The target is peptidyl-prolyl cis-trans isomerase C, possibly a single domain of it: MARASARHILVKTREEAEKLKQRLEKGEDFAVLAKKYSLCPSKKQGGDLGEFGPGQMVKAFDDVVFKKALLTIHGPVKTRFGFHLIQTLYRS

The starting nanobody, numbered sequentially rather than by an antibody scheme: QVQLVESGGGLVQAGGSLRLSCAASGRTSRIIAVGWFRQAPGKEREFVAAITMGLGNTYYADSVKGRFTISRDNAKNTVYLQMNSLKPEDTAVYYCAAAIYFAEYLDRPSDYQYWGQGTQVTVSS

This is the structural model for those sequences.
Amino acid sequence: MARASARHILVKTREEAEKLKQRLEKGEDFAVLAKKYSLCPSKKQGGDLGEFGPGQMVKAFDDVVFKKALLTIHGPVKTRFGFHLIQTLYRS
Amino acid sequence: QVQLVESGGGLVQAGGSLRLSCAASGRTSRIIAVGWFRQAPGKEREFVAAITMGLGNTYYADSVKGRFTISRDNAKNTVYLQMNSLKPEDTAVYYCAAAIYFAEYLDRPSDYQYWGQGTQVTVSS
Repeated sequence: MARASARHILVKTREEAEKLKQRLEKGEDFAVLAKKYSLCPSKKQGGDLGEFGPGQMVKAFDDVVFKKALLTIHGPVKTRFGFHLIQTLYRS
Repeated sequence: QVQLVESGGGLVQAGGSLRLSCAASGRTSRIIAVGWFRQAPGKEREFVAAITMGLGNTYYADSVKGRFTISRDNAKNTVYLQMNSLKPEDTAVYYCAAAIYFAEYLDRPSDYQYWGQGTQVTVSS
């Protein structure tokens, strides 16, 4: 059964997400930015979401994690929780 | 693992109020939403209310809108359900539940991965 591990940064607006994405692409540390800016409690763990399987997240999130390049910063992805920047760390 | 403990249930007369608490412990950084469900004898668990941990968005079943309020205290890892204008129909075991996945919905029991053991609320007429 497929599994993936990912981390994310959750913010309120698309504009905030785009600014953070540019900083990540310039080499700022993902965990540091997550701890500083993320609205999700996972910020305390650098945005780590642990491991999960296909279909457990909403489709837009799931497609990033299971279909797009590992280690690249993807997003912003809109969900009912806000805007996500997602990095898939490992996929089996 | 996440553990959830409900408290604040009891016996109250119709028109009265109760405040339920849901205290979370363990890997609480995984929690992205907390929901309240209730189960009356002979019925399936039904959705009552939910709150997201990030933005704090709240959701309510139609039967409780205007009477119940869900809120959170992030410092204490605790979610509250303030229940006002209680009716005998509100009598049930109330469960809190925690979601760890960003799913499309928050109003189904299957959206939640961790559950408390429940607290009884009895509303007498």

Every structure and outcome here is a computed prediction, not a laboratory measurement.

The first variant was L55->P + Y59->E + F102->P. In the nanobody's CDR2, L55 lay against target K12, L39 and F81, and Y59 against target R80. In CDR3, F102 sat among target H8, L49, M57, F61, F81 and H84, with a backbone hydrogen bond to target V58. The combination was predicted to be strongly deleterious and gave no reliable binding geometry. Proline lacks both the aromatic ring and the backbone NH, making position 102 a plausible culprit, although the other swaps could have contributed.

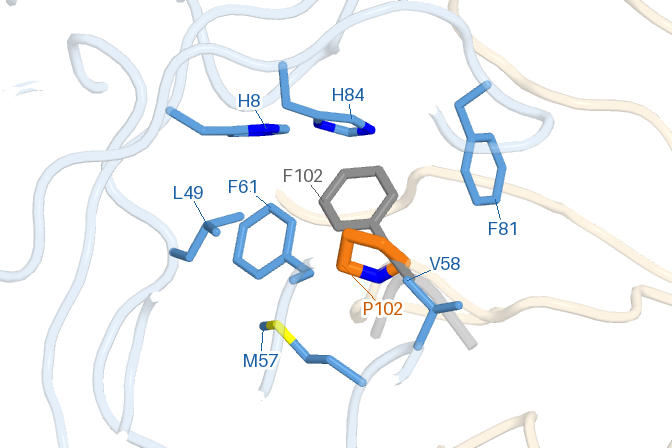
F102->P near target H8, L49, M57, V58, F61, F81 and H84, with the old side chain gray, the new one orange and the target's residues blue. Here and below, any dashes link polar atoms that lie close in one sampled model; some don't hold up in repeat predictions, and the text doesn't count them.

A99->E changed a CDR3 residue that had no consistent contact with the target. It was expected to help, and it became the working design. E99 only grazed target F81, but contacts shifted around it. Binder Y59 gained a hydrogen bond to target R80, the backbone bond with target V58 passed from binder F102 to Y101, and binder L106 moved from target F81 to R80. Binder L55 also left F81. The benefit may have come from reseating the loop.

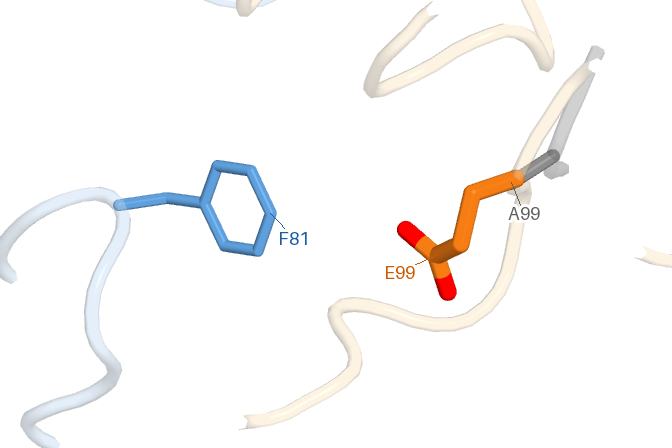
A99->E beside target F81.

T28->M + S29->I altered CDR1, where T28 brushed target P41 and S29 shared a backbone hydrogen bond with target S42. This variant was predicted to bind much worse. M28 and I29 made only glancing contact with target Q45 and P41, respectively, the S42 bond disappeared, and binder M53 lost P41. The bulkier pair probably kept the loop from approaching closely.

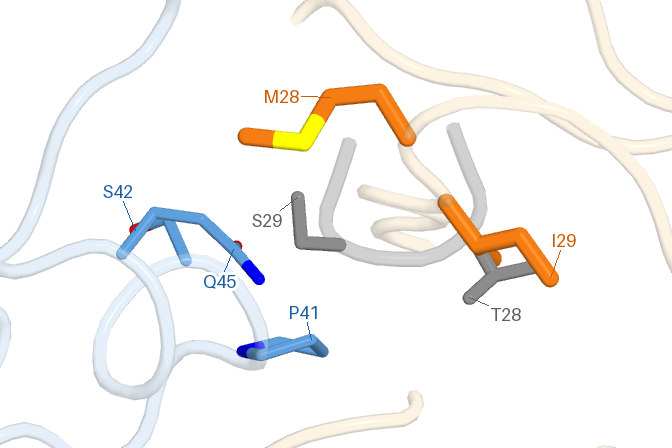
T28->M + S29->I near target P41, S42 and Q45.

F102->N, on its own, replaced the ring lodged among target H8, L49, M57, F61, F81 and H84. It was expected to hurt severely, and the nanobody could no longer be placed with confidence. A small polar amide probably cannot fill this largely hydrophobic pocket or repay the cost of shedding its water.

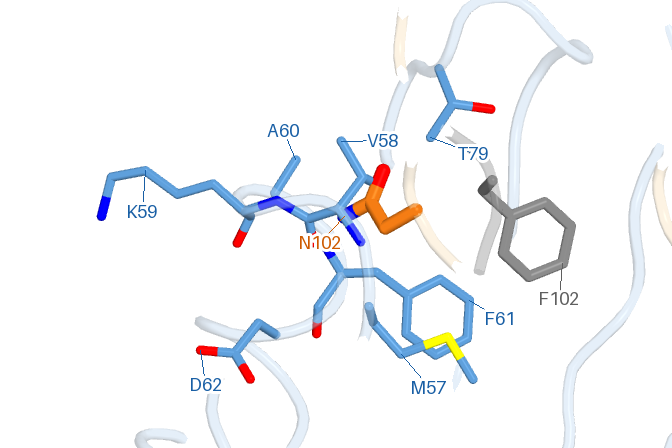
F102->N, overlaid on the earlier design's pose, near target M57, V58, F61 and T79.

Next came I32->P + T52->D + D111->N. I32 in CDR1 and T52 in CDR2 both rested against target F81, while D111 in CDR3 had no regular target contact. The set was predicted to be beneficial, and all three swaps entered the working design. P32 and D52 still met F81, and N111 stayed out of contact, so the contacts did not explain the gain. Proline may have stiffened CDR1, but this variant could not separate the swaps.

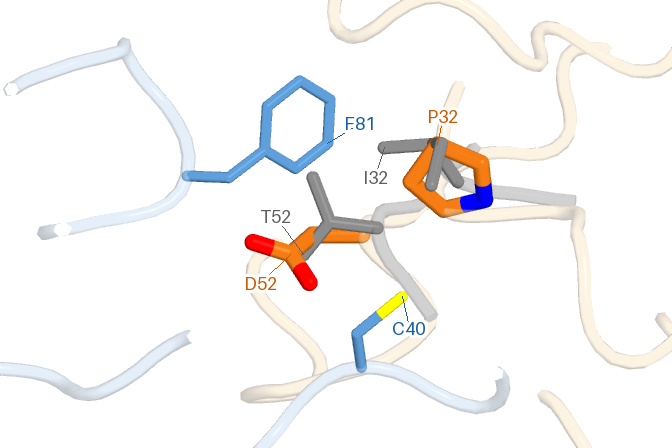
I32->P + T52->D near target C40 and F81.

A103->G removed a CDR3 methyl group from a residue that lightly touched target R80 and F81. The variant was predicted to bind better and was carried forward. The G103 backbone hydrogen-bonded to R80, and binder D52 formed a salt bridge with the same arginine, while binder Y59 and E104 lost their contacts with it. Glycine's small size and backbone freedom probably allowed a more favorable arrangement around that positive charge.

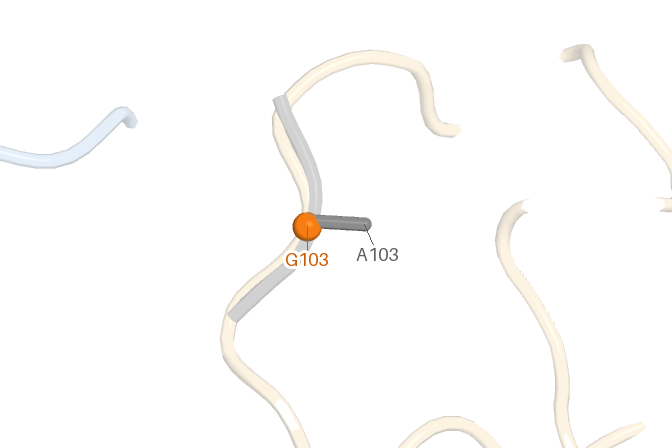
A103->G, with no target residue close enough to be drawn.

I100->L + Y101->H + F102->E rewrote the middle of CDR3. I100 skimmed target M57. Y101 lay against target Q56 and M57, hydrogen-bonding to Q56 and to the V58 backbone, and F102 filled its pocket, which now included target C40. The prediction was strongly deleterious, with no dependable pose. Burying a carboxylate in that pocket was a likely cause, though the neighboring swaps were not tested separately.

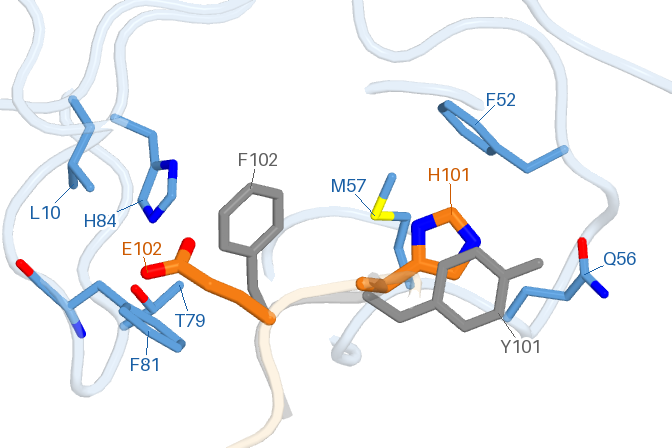
Y101->H + F102->E, overlaid on the earlier design's pose, near target F52, Q56, M57, F81 and H84.

P32->I restored the original CDR1 residue in place of the proline resting on target F81. It was expected to hurt, so proline stayed. I32 reached target C40 as well as F81, and binder E99 gained contact with F81 and a salt bridge to target R80. However, binder D52 and L106 lost R80, and binder F102 lost C40. This isolated a benefit of proline in this background, perhaps because its compact, rigid ring let the neighboring loops sit better.

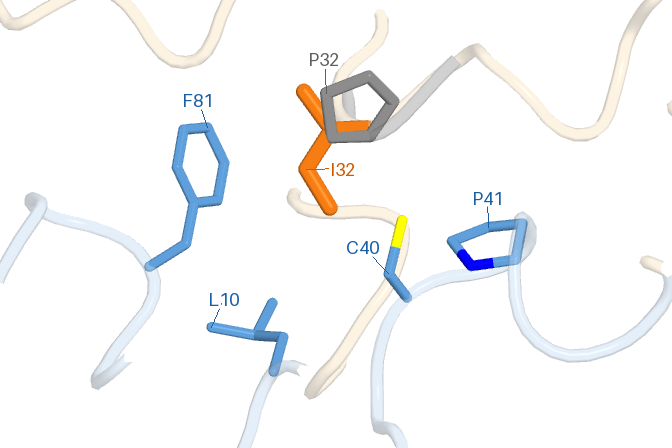
P32->I near target L10, C40, P41 and F81.

P32->F + Y101->V changed both that F81 contact and the binder tyrosine lying along target Q56, M57 and V58. Predicted binding was far worse, and no clear docking arrangement emerged. Phenylalanine may have crowded position 32, or valine may have been too short to cover Q56 and M57.

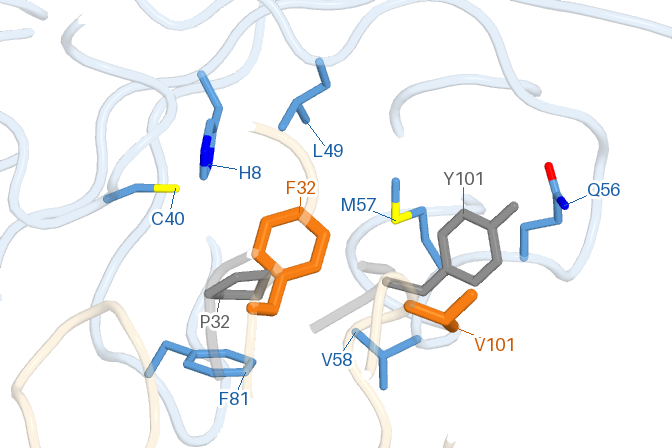
P32->F + Y101->V near target C40, Q56, M57, V58 and F81.

In R30->I + L106->Y, the CDR1 arginine had leaned on target L49 and hydrogen-bonded to its backbone, while the CDR3 leucine had lain against target R80. The pair was predicted to be beneficial and joined the working design. I30 kept the L49 contact without the hydrogen bond, Y106 stayed against R80, and binder Y59 regained its bond to R80. Isoleucine suits a leucine neighbor, and an aromatic ring can stack with arginine, so either swap could have supplied the gain.

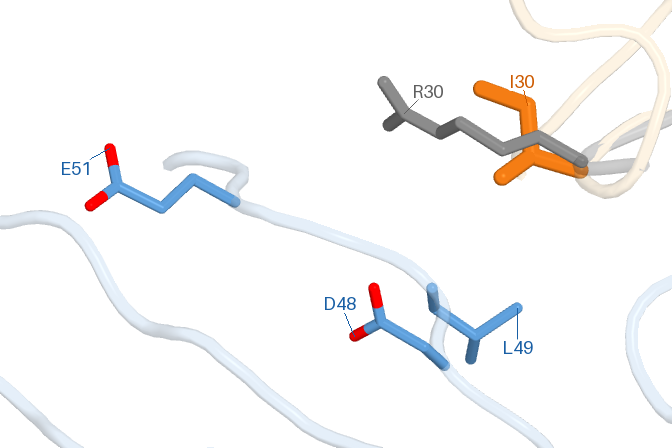
R30->I near target D48, L49 and E51.

P32->D + D52->L + Y106->F involved two binder residues touching target F81, P32 and D52, along with the D52 salt bridge and Y106 contact to target R80. It was expected to hurt badly. The replacements kept those packing contacts and binder E104 gained target V58, but the salt bridge went, as did binder Y59's bond to R80 and binder F102's contact with target C40. Taking a negative charge away from the arginine and placing one beside a hydrophobic ring were both plausible costs.

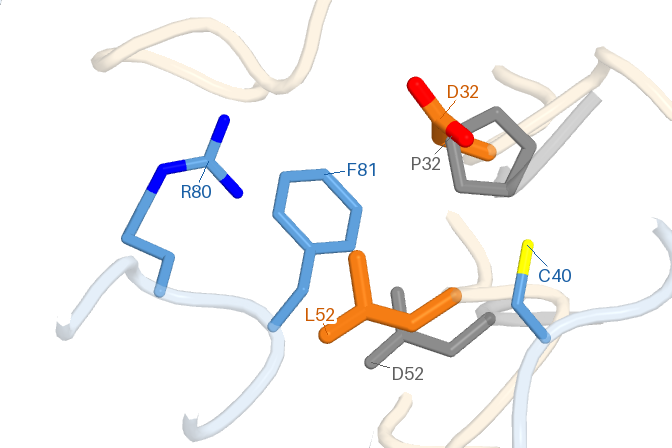
P32->D + D52->L near target C40, R80 and F81.

I31->T + F102->I + G103->D replaced a CDR1 residue grazing target P41, the pocket phenylalanine, and the glycine bonded to target R80. This was predicted to be highly deleterious, leaving the binding mode unresolved. Isoleucine is hydrophobic, but its branched shape may have fitted the pocket poorly, and aspartate may have restricted the backbone next door.

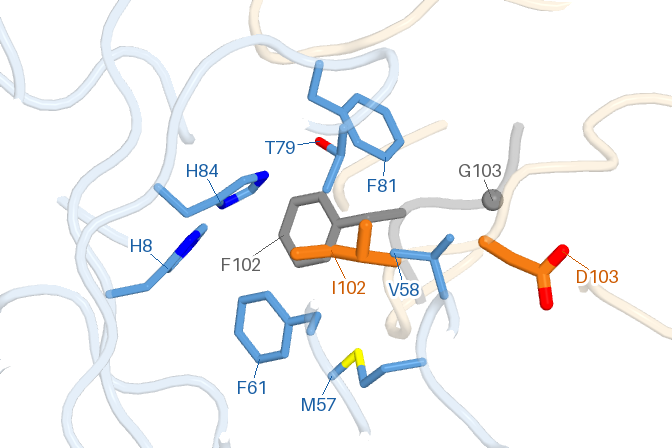
F102->I + G103->D near target H8, M57, V58, F61, F81 and H84.

Another variant combined T28->S + L55->N + F102->L. Binder T28 had been at the edge of target P41, L55 against target L39, and F102 in the pocket. It was predicted to bind far worse. S28 lost steady contact, and N55 traded L39 for a hydrogen bond to the target F81 backbone. L102 kept target L49, M57, F61 and F81 and took over the V58 backbone bond from binder Y101, but missed target H8, C40 and H84. Gains elsewhere, including a salt bridge from binder E99 to target R80, came with binder A33 leaving F81 and binder M53 leaving P41. An underfilled pocket probably contributed, though the swaps could not be disentangled.

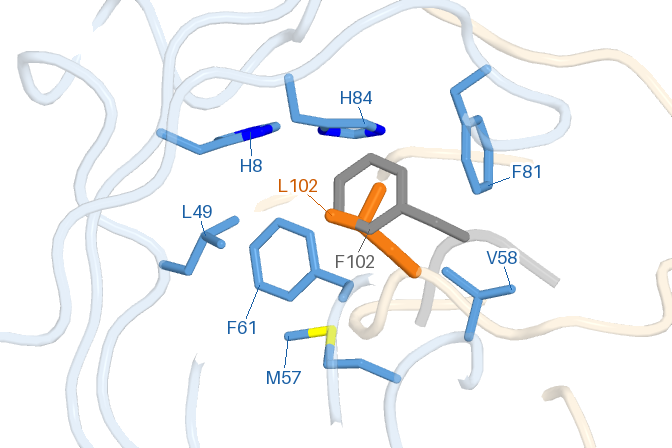
F102->L near target H8, L49, M57, V58, F61, F81 and H84.

Y59->F removed the hydroxyl from the CDR2 tyrosine that hydrogen-bonded to target R80. The swap was predicted to be neutral and was not kept. F59 only brushed R80, suggesting that the bond added little, perhaps because the arginine had other partners.

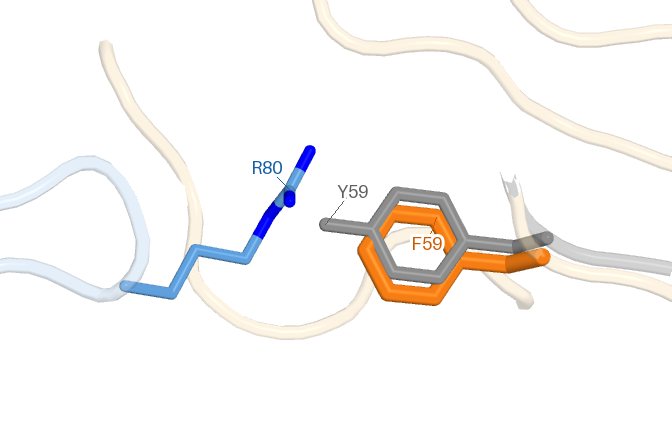
Y59->F beside target R80.

Y106->F made the same change to the CDR3 tyrosine lying against target R80. It was expected to make little difference, and the working design kept tyrosine. F106 held the same contact, so the hydroxyl seemed dispensable. That also pointed to positions 32 and 52 as the likelier trouble in P32->D + D52->L + Y106->F.

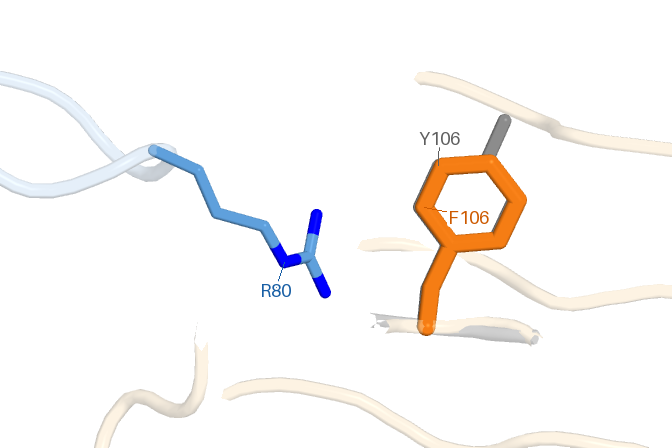
Y106->F beside target R80.

I31->V + L55->Y + G103->E changed the binder's light contact with target P41, its packing against target L39, and the residue bonded through its backbone to target R80. The set was predicted to be deleterious. V31 still grazed P41, E103 kept the backbone bond, and Y55 retained L39 while adding packing and a hydrogen bond to target K12. These contacts did not account for the decline, though losing glycine's flexibility was one possibility.

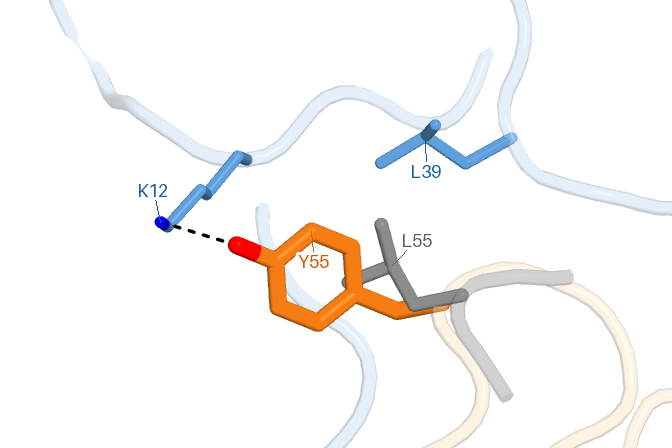
L55->Y near target K12 and L39.

Y101->W enlarged the CDR3 ring that covered target Q56 and M57 and hydrogen-bonded to Q56. It was predicted to bind worse. W101 kept the packing and the backbone bond with target V58, and also reached target F52, but the Q56 hydrogen bond was gone. The extra surface apparently did not make up for tyrosine's polar contact or closer fit.

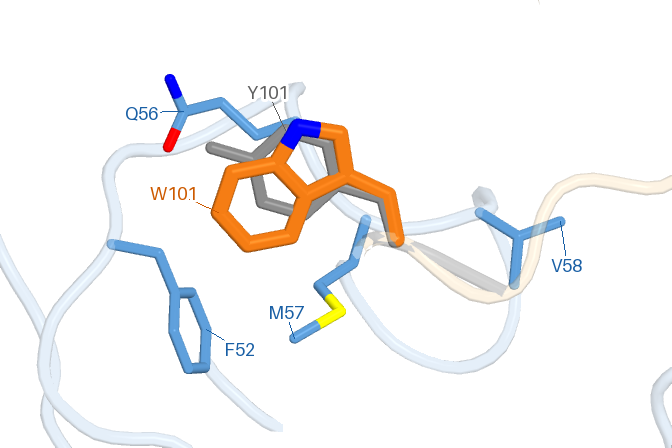
Y101->W near target F52, Q56, M57 and V58.

F102->V + Y106->F replaced the binder's pocket ring and the tyrosine against target R80. The pair was expected to hurt greatly, and it yielded no trustworthy pose. Since Y106->F alone had been neutral, valine was the likely cause, probably being too short to span the pocket.

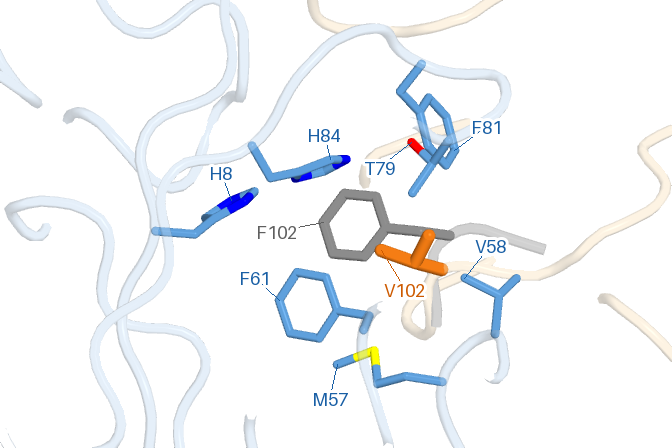
F102->V near target H8, M57, V58, F61, F81 and H84.

The best design overall carried R30->I + I32->P + T52->D + A99->E + A103->G + L106->Y + D111->N. It had a confidently modelled interface and was predicted to bind far better than the starting nanobody.

Its sequence: QVQLVESGGGLVQAGGSLRLSCAASGRTSIIPAVGWFRQAPGKEREFVAAIDMGLGNTYYADSVKGRFTISRDNAKNTVYLQMNSLKPEDTAVYYCAAEIYFGEYYDRPSNYQYWGQGTQVTVSS

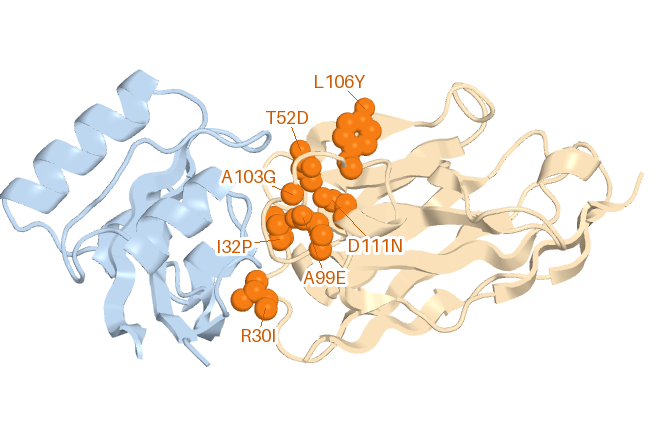
The whole final complex, with the target pale blue, the binder pale orange and the side chains that differ from the start shown as orange spheres.

Above all, the predictions favored phenylalanine at binder position 102, filling the pocket formed by target H8, C40, L49, M57, F61, F81 and H84. Every variant that replaced it fared far worse, even with hydrophobic substitutes, although only asparagine was tested alone. Beside it, tyrosine was preferred to tryptophan at 101, where it covered target Q56 and M57, hydrogen-bonded to Q56 and paired with the V58 backbone.

The other focus was target R80 and F81. Here the predictions favored compact proline at binder 32 against F81, glycine at 103 with its backbone bonded to R80, and glutamate over alanine at 99. The best design also offered R80 an acidic partner at 52 and an aromatic ring at 106, though neither gain was isolated. The hydroxyls at 59 and 106 each appeared optional. Around the edge, it kept small S29 near the target S42 backbone and set hydrophobic I30, M53 and L55 against target L49, P41 and L39, respectively.

The predictions argued against shrinking or adding polarity to the pocket residue, enlarging 32 or 101, and bulking up 28 and 29 together. They also gave little reason to chase extra contacts, since several variants that added them were still predicted to bind worse.